Scientist: The target is a DUF3168 domain-containing protein from Paracoccus: MAHYRSTFRAAVRGALSADPHFLGVDVLKIWPGSIDDTALPVIGVLTPQEPSQRDSQTSVTRLTLLQVALRRKGGEGIEDQLDEDSHRIEAQVLTALRSPEVAVTLEDTSIVSHSQSRAYVGTLVMSFRVQTWQPEPTLS

The starting minibinder is: SSSSSSSSSRRAFREYLRLQKQLVEADPDDQESVAARMYRLIIDNADHFDVDTLEDMLAFLSFMGLGGSDLAARAREVWRRRAQ

Co-folded model of the target and the binder:
């Protein structure tokens, strides 16, 4: 029914939206244009996956890249808060997506903060590999 | 039967990911030049990406606050034409 990338994104957005740690954080798909400071804090969930290829057997292996990005303003404690954010995101993504048919690993975490005017703006990007294996229904 | 685009798509996507990591880790002074390269990649390779991928790429750059340039506007127009 829904494309598997849409299913992954929806599951992750739902898990993050339901986590009390992220109360007040807007979990959205970001539209073209620029997000300014008044829209923070925000989380985006993206799957800029390269398409999987069918193999010559009865199976298809898909290696979806799922990224969770967070931006927020804070004071001098912003990096510690982003560390806590990263822990919660990892737990929620793994719990939301792992199953007997879906393997998930965190491949990268990038945390950067910059001074902007009178506050710090922190950016967190976490990249997950979501592997699924499916029998191809049309082959013997 | 348009299978000939998948290797070009993989090359372009790999370069996008390389630039994305570069953008996230860049000093603020370097962010605009890296973003410009990402927008040029999107514009030059738009036919190799499906509409959802283009949307995700543009959404990420917007998320980073880098959607205000002339190149960004050109990339959004490319996506808009594909999304119709």
């Amino acid at each position: 029914m829904a494309h598997y990338r849409s299913t992954f994104r929806a599951a992750v957005r739902g898990a993050l939206s339901a986590d009390p740690h992220f109360l007040g954080v807007d979990v959205l798909k970001i539209w073209p244009g620029s997000i300014d400071d008044t829209a923070l804090p925000v989380i985006g969930v993206l799957t800029p996956q390269e398409p999987s290829q069918r193999d010559s057997q009865t199976s298809v292996t898909r290696l979806t890249l799922l990224q969770v990005a967070l931006r927020r303003k804070g004071g001098e404690g912003i990096e510690d808060q982003l560390d806590e954010d990263s822990h919660r995101i990892e737990a929620q993504v793994l719990t939301a997506l792992r199953s007997p048919e879906v393997a998930v690993t965190l491949e990268d975490t990038s945390i950067v903060s910059h001074s902007q005017s009178r506050a710090y703006v922190g950016t967190l990007v976490m990249s997950f590999r979501v592997q699924t294996w499916q029998p191809e229904p049309t082959l013997s | 039967s348009s299978s000939s685009s998948s290797s070009s798509s993989r090359r372009a996507f790999r370069e996008y990911l390389r630039l994305q990591k570069q953008l996230v880790e860049a000093d603020p002074d370097d962010q605009e030049s890296v973003a410009a390269r990402m927008y040029r990649l999107i514009i030059d390779n738009a036919d190799h990406f499906d509409v959802d991928t283009l949307e995700d790429m543009l959404a990420f750059l917007s998320f980073m606050g880098l959607g205000g340039s002339d190149l960004a506007a050109r990339a959004r127009e490319v996506w808009r034409r594909r999304a119709q």

Colleague: All structures and binding effects here are computed, so they are plausible estimates rather than measurements.

Scientist: Does mutating the binder's glutamine 20 to leucine, serine 62 to tryptophan and glycine 67 to tyrosine improve on the start?

Colleague: No, predicted binding is far worse. Gln20 originally hydrogen-bonds to target Gln67, and Ser62 to the target backbone at Gly33 and Ile35. The mutant has no reliable placement, so its contacts are unknown.

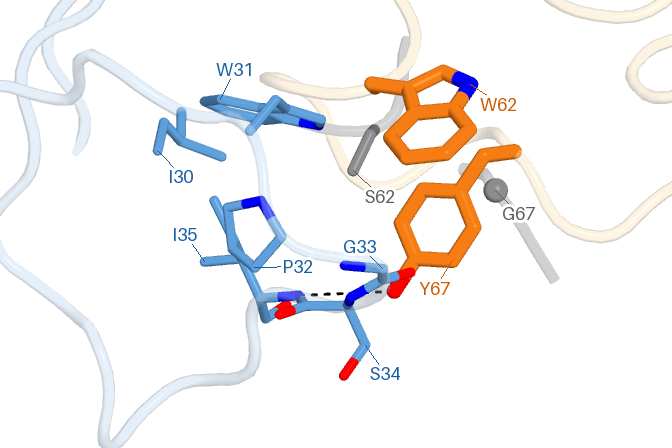
Serine 62 to tryptophan and glycine 67 to tyrosine, old side chains gray and new orange, with target Ile30 through Ile35 in blue. Dashes in these pictures mark polar contacts in a single prediction; the discussion ignores those that don't recur across predictions.

Scientist: Up, down or flat after glutamine 20 to serine and glutamate 55 to glutamine?

Colleague: Sharply down from the start in the prediction, with no dependable binding arrangement. Glu55 has no steady contact to lose, while serine, like leucine, may fail to hydrogen-bond to target Gln67, though neither mutation is isolated.

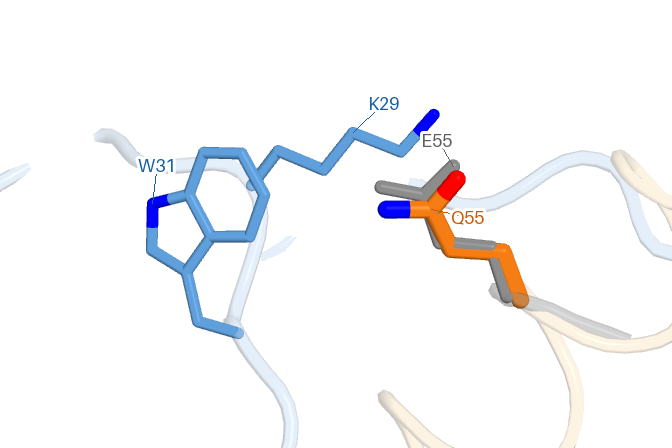
Glutamate 55 to glutamine, overlaid on the earlier pose, near target Lys29 and Trp31.

Scientist: How do valine 24 to isoleucine and aspartate 56 to asparagine affect affinity?

Colleague: Predicted affinity increases greatly, making this the best design so far. In the binder's first helix, Ile24 still meets target Val125. In its third, Asn56 keeps the hydrogen bond to target Thr47's backbone and adds packing against Arg9 and Thr47. Binder Asp52 gains a salt bridge to target Arg9, and binder Thr53 a hydrogen bond to target Arg5. This polar network may explain the gain; both mutations carry forward.

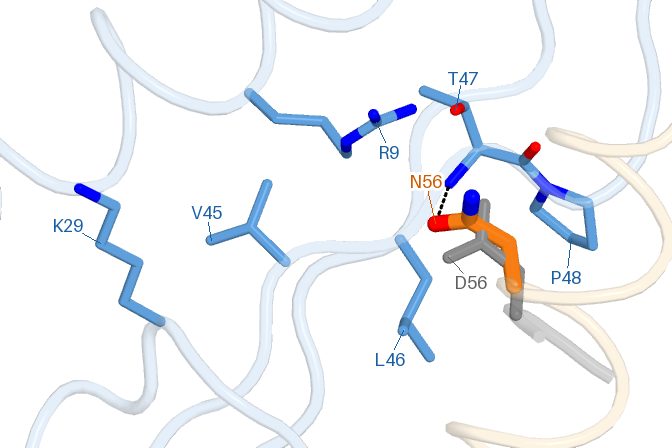
Aspartate 56 to asparagine, with target Arg9, Leu46, Thr47 and Pro48.

Scientist: Does a design with asparagine 56 to glutamate, phenylalanine 60 to tyrosine and phenylalanine 63 to glycine outperform that?

Colleague: No, it is predicted to do far worse and cannot be placed reliably. Glycine removes a ring nestled among target Trp31, Val42, Ala69 and Arg71, and may loosen the helix. The other mutations add charge and polarity at positions that otherwise touch target Leu46.

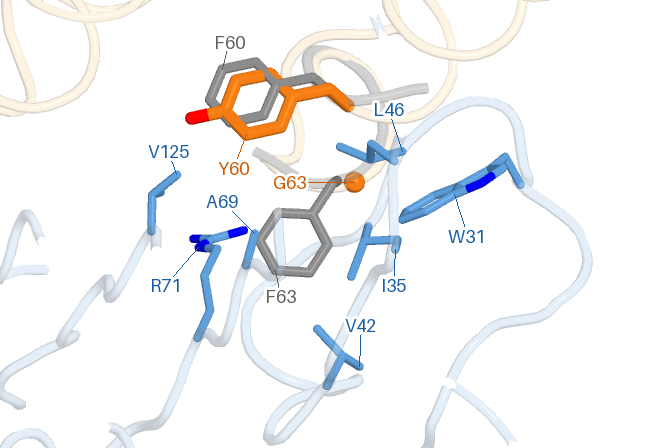
Phenylalanine 63 to glycine and phenylalanine 60 to tyrosine, overlaid on the earlier pose, near target Trp31, Leu46 and Ala69.

Scientist: Up, down or flat after aspartate 27 to glutamate, leucine 66 to glutamine and glycine 68 to lysine?

Colleague: Up, as modelled, and all three loop mutations join the best design so far. Lys68 rests against target Ser34, which glycine only grazes. Gln66 keeps a backbone hydrogen bond to that serine, and Glu27 still just brushes target His114. Polar side chains may suit these loops, but the credit can't be divided.

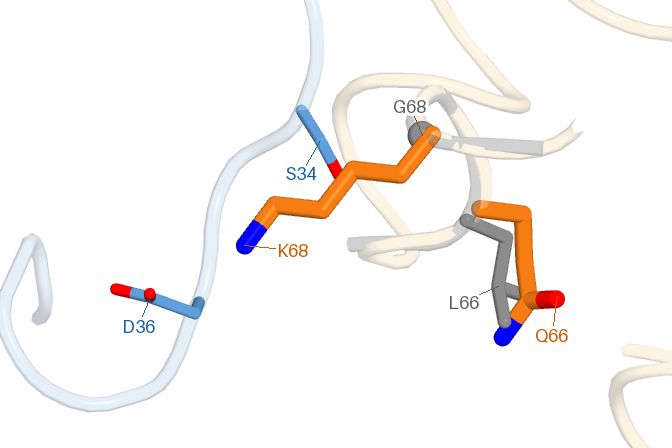
Glycine 68 to lysine and leucine 66 to glutamine, with target Ser34 and Asp36.

Scientist: What is the effect of leucine 17 to asparagine and asparagine 56 to methionine?

Colleague: Expected affinity decreases. Position 17 trades hydrophobic contact with target Leu65 for a hydrogen bond to target Gln49. Met56 still packs but loses the hydrogen bond to target Thr47, suggesting that bulk cannot replace the amide.

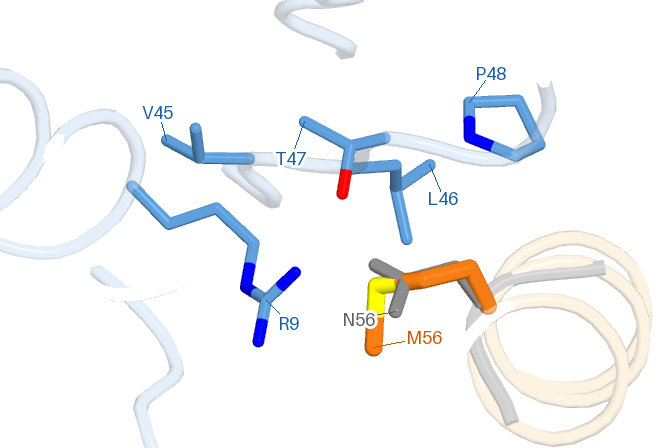
Asparagine 56 to methionine, with target Arg9 and Thr47.

Scientist: Do aspartate 50 to valine and phenylalanine 63 to isoleucine beat the best design so far?

Colleague: No, predicted binding is weaker. Uncharged Val50 gives up the salt bridge to target Arg5. Branched Ile63 reaches target Leu46 but loses Val42, Ile43 and Leu70.

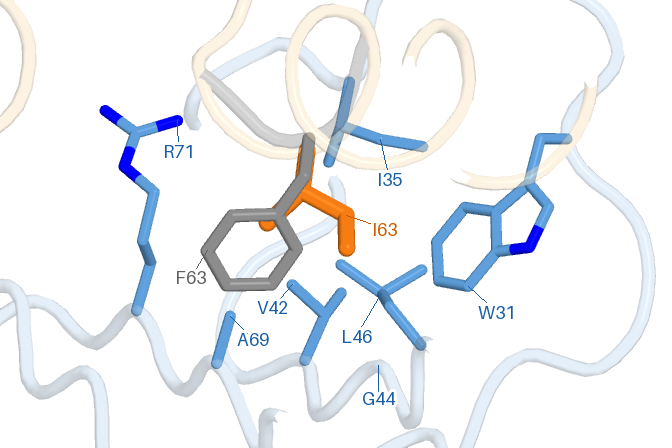
Phenylalanine 63 to isoleucine, with target Val42, Leu46 and Ala69.

Scientist: Up, down or flat after glutamate 25 to glutamine, phenylalanine 60 to leucine and serine 62 to leucine?

Colleague: Down, by prediction. Position 25 stays peripheral and Leu60 still meets target Leu46. Leu62, lacking a hydroxyl, loses serine's hydrogen bonds to the target loop from Pro32 to Ile35, a plausible cost.

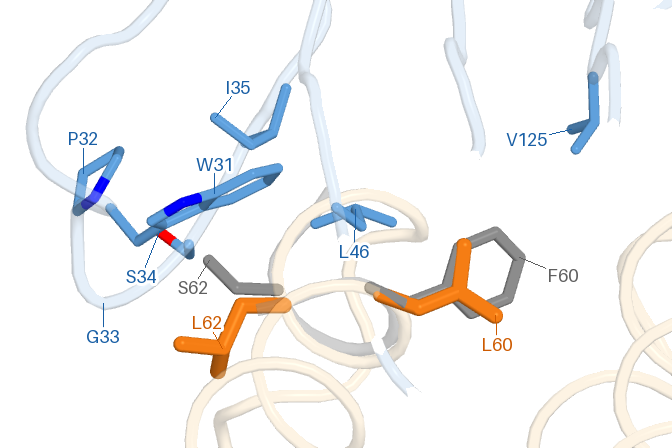
Serine 62 to leucine and phenylalanine 60 to leucine, with target Trp31 through Ile35 and Leu46.

Scientist: How do isoleucine 24 to valine and phenylalanine 63 to leucine affect affinity?

Colleague: There is no discernible predicted effect, and neither is kept. Val24 retains target Val112 and swaps Val125 for Thr123. Leu63 covers less of the target but holds Ala69 and Arg71, so a ring seems dispensable here.

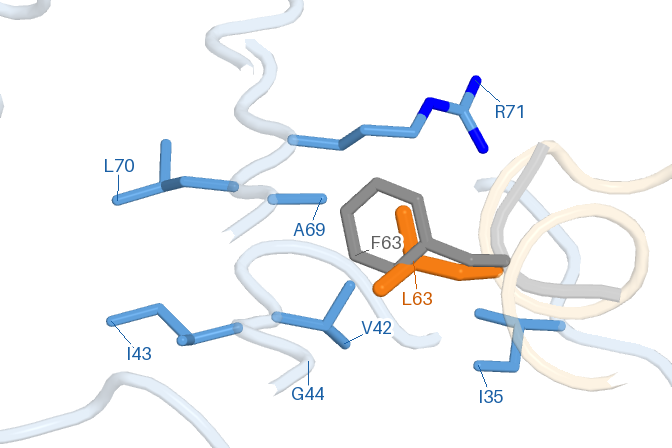
Phenylalanine 63 to leucine, with target Ala69 and Arg71.

Scientist: Is binding better with phenylalanine 13 to leucine, phenylalanine 63 to methionine and methionine 64 to phenylalanine?

Colleague: No, it is computed to be worse. Leu13 keeps target Gln49, and Phe64 adds target Arg71. Met63 loses target Trp31 and Val42, and some hydrogen bonds to target Ser34 disappear, perhaps outweighing the new packing.

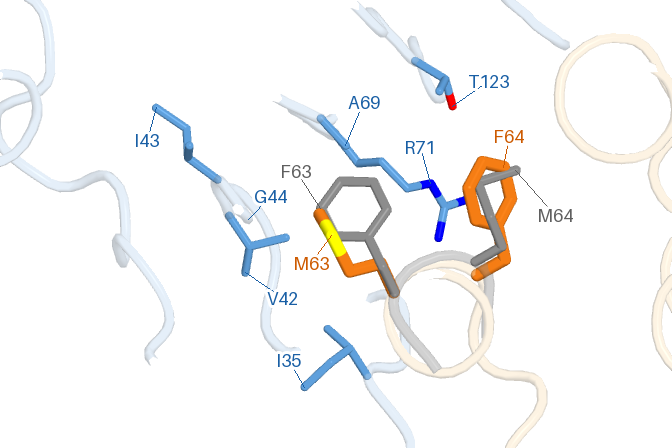
Phenylalanine 63 to methionine and methionine 64 to phenylalanine, with target Ile43, Arg71 and Thr123.

Scientist: Up, down or flat after alanine 26 to serine, serine 62 to tyrosine and phenylalanine 63 to isoleucine?

Colleague: Flat in the prediction, so none carries forward. Ser26 keeps its backbone bond to target His114. Tyr62 gives up the loop hydrogen bonds but lies against target Trp31, while Ile63 shifts toward target Leu28 and Leu46. New packing may offset the lost bonds.

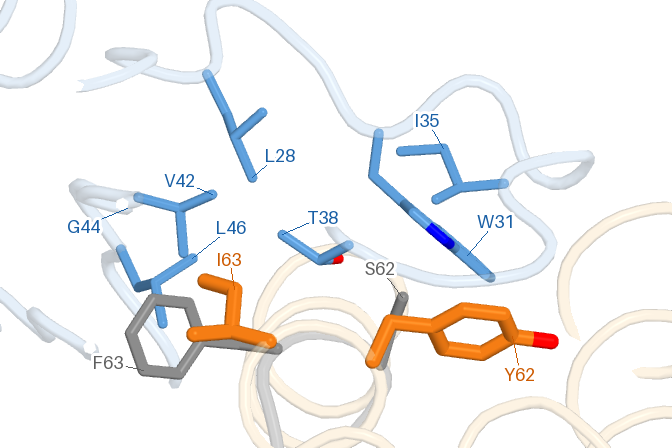
Phenylalanine 63 to isoleucine and serine 62 to tyrosine, with target Leu28, Trp31 and Leu46.

Scientist: What do isoleucine 24 to valine, serine 62 to histidine and glycine 65 to phenylalanine do?

Colleague: Modelled affinity drops steeply. Val24 loses target Val112, and binder positions 62 and 65 both lose their hydrogen bonds to the target loop. Glycine may permit a backbone turn that phenylalanine resists.

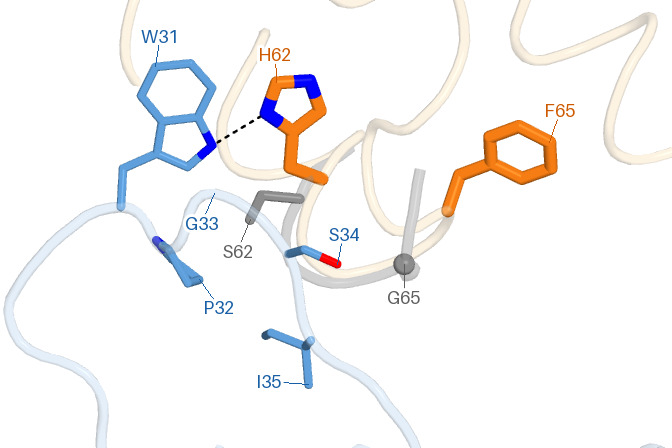
Serine 62 to histidine and glycine 65 to phenylalanine, with target Trp31 through Ile35.

Scientist: Do asparagine 56 to serine and serine 62 to aspartate outperform the best design so far?

Colleague: No, they are predicted to underperform. Shorter Ser56 still bonds to target Thr47 but leaves Arg9 and Leu46. Of serine's hydrogen bonds, Asp62 keeps only the backbone bond to target Ile35, probably because its carboxylate cannot act as a donor.

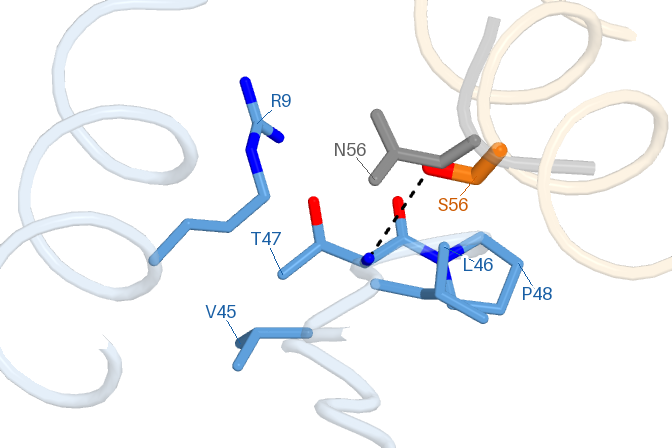
Asparagine 56 to serine, with target Arg9, Thr47 and Pro48.

Scientist: Up, down or flat after alanine 26 to asparagine and threonine 53 to lysine?

Colleague: Far down, as computed. Asn26 preserves the backbone bond to target His114. Lys53 loses threonine's hydrogen bond to target Arg5 and its snug fit against Pro48, and the arginine may repel its positive charge.

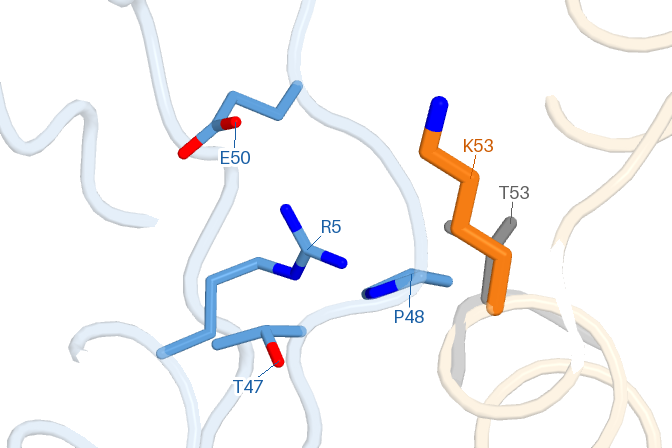
Threonine 53 to lysine, with target Arg5, Pro48 and Glu50.

Scientist: How does affinity respond to asparagine 56 to tyrosine and phenylalanine 63 to isoleucine?

Colleague: It is expected to decrease. Tyr56 hydrogen-bonds to target Arg9 instead of Thr47, while binder Asp52 loses its salt bridge to that arginine. Ile63 again misses target Val42 and Ile43, so either mutation could contribute.

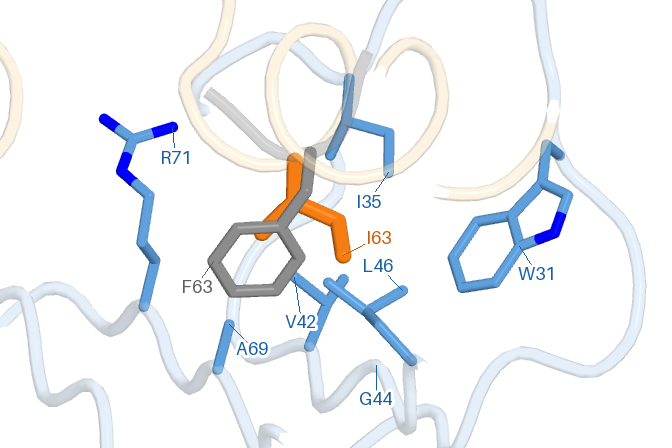
Phenylalanine 63 to isoleucine, with target Trp31, Val42 and Leu46.

Scientist: Is binding stronger with phenylalanine 13 to tryptophan, isoleucine 24 to valine and lysine 68 to glycine?

Colleague: No, it is predicted to weaken. Trp13 and Val24 keep their partners, but Gly68 has no side chain to meet target Ser34. Binder Thr53 also loses target Arg5 and Pro48, which the local contacts don't explain.

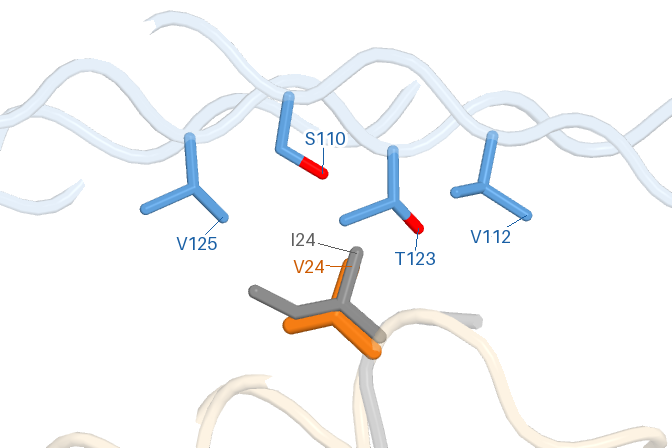
Isoleucine 24 to valine, with target Val112 and Val125.

Scientist: Which design is best overall?

Colleague: The one combining valine 24 to isoleucine, aspartate 27 to glutamate, aspartate 56 to asparagine, leucine 66 to glutamine and glycine 68 to lysine. It has a confidently modelled interface and far better predicted binding than the start: SSSSSSSSSRRAFREYLRLQKQLIEAEPDDQESVAARMYRLIIDNADHFDVDTLENMLAFLSFMGQGKSDLAARAREVWRRRAQ

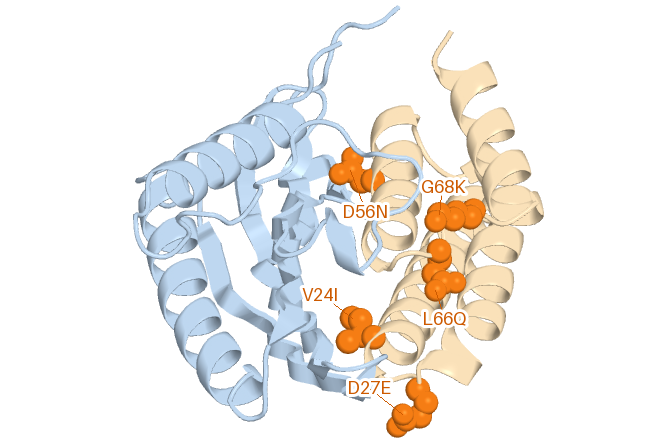
The final complex, target pale blue and binder pale orange, with mutated side chains as orange spheres.

Scientist: What does this target want from a binder?

Colleague: Because the mutations come in groups, each preference remains an inference. The predictions favor acidic Asp50 and Asp52 on the binder, with polar Thr53 and Asn56, facing target Arg5, Arg9 and Thr47. They favor small Ser62 and flexible Gly65 against the target loop around Ser34, with binder Lys68 alongside. Across the target's strands, they favor hydrophobic binder residues at 17, 24, 60 and 63, plus hydrogen-bonding Gln20.

Designs with Leu63, or Tyr62 with Ile63, only break even. The predictions discourage lysine at binder position 53, glycine at 63, bulk at 65, and replacing Gln20 or Asn56.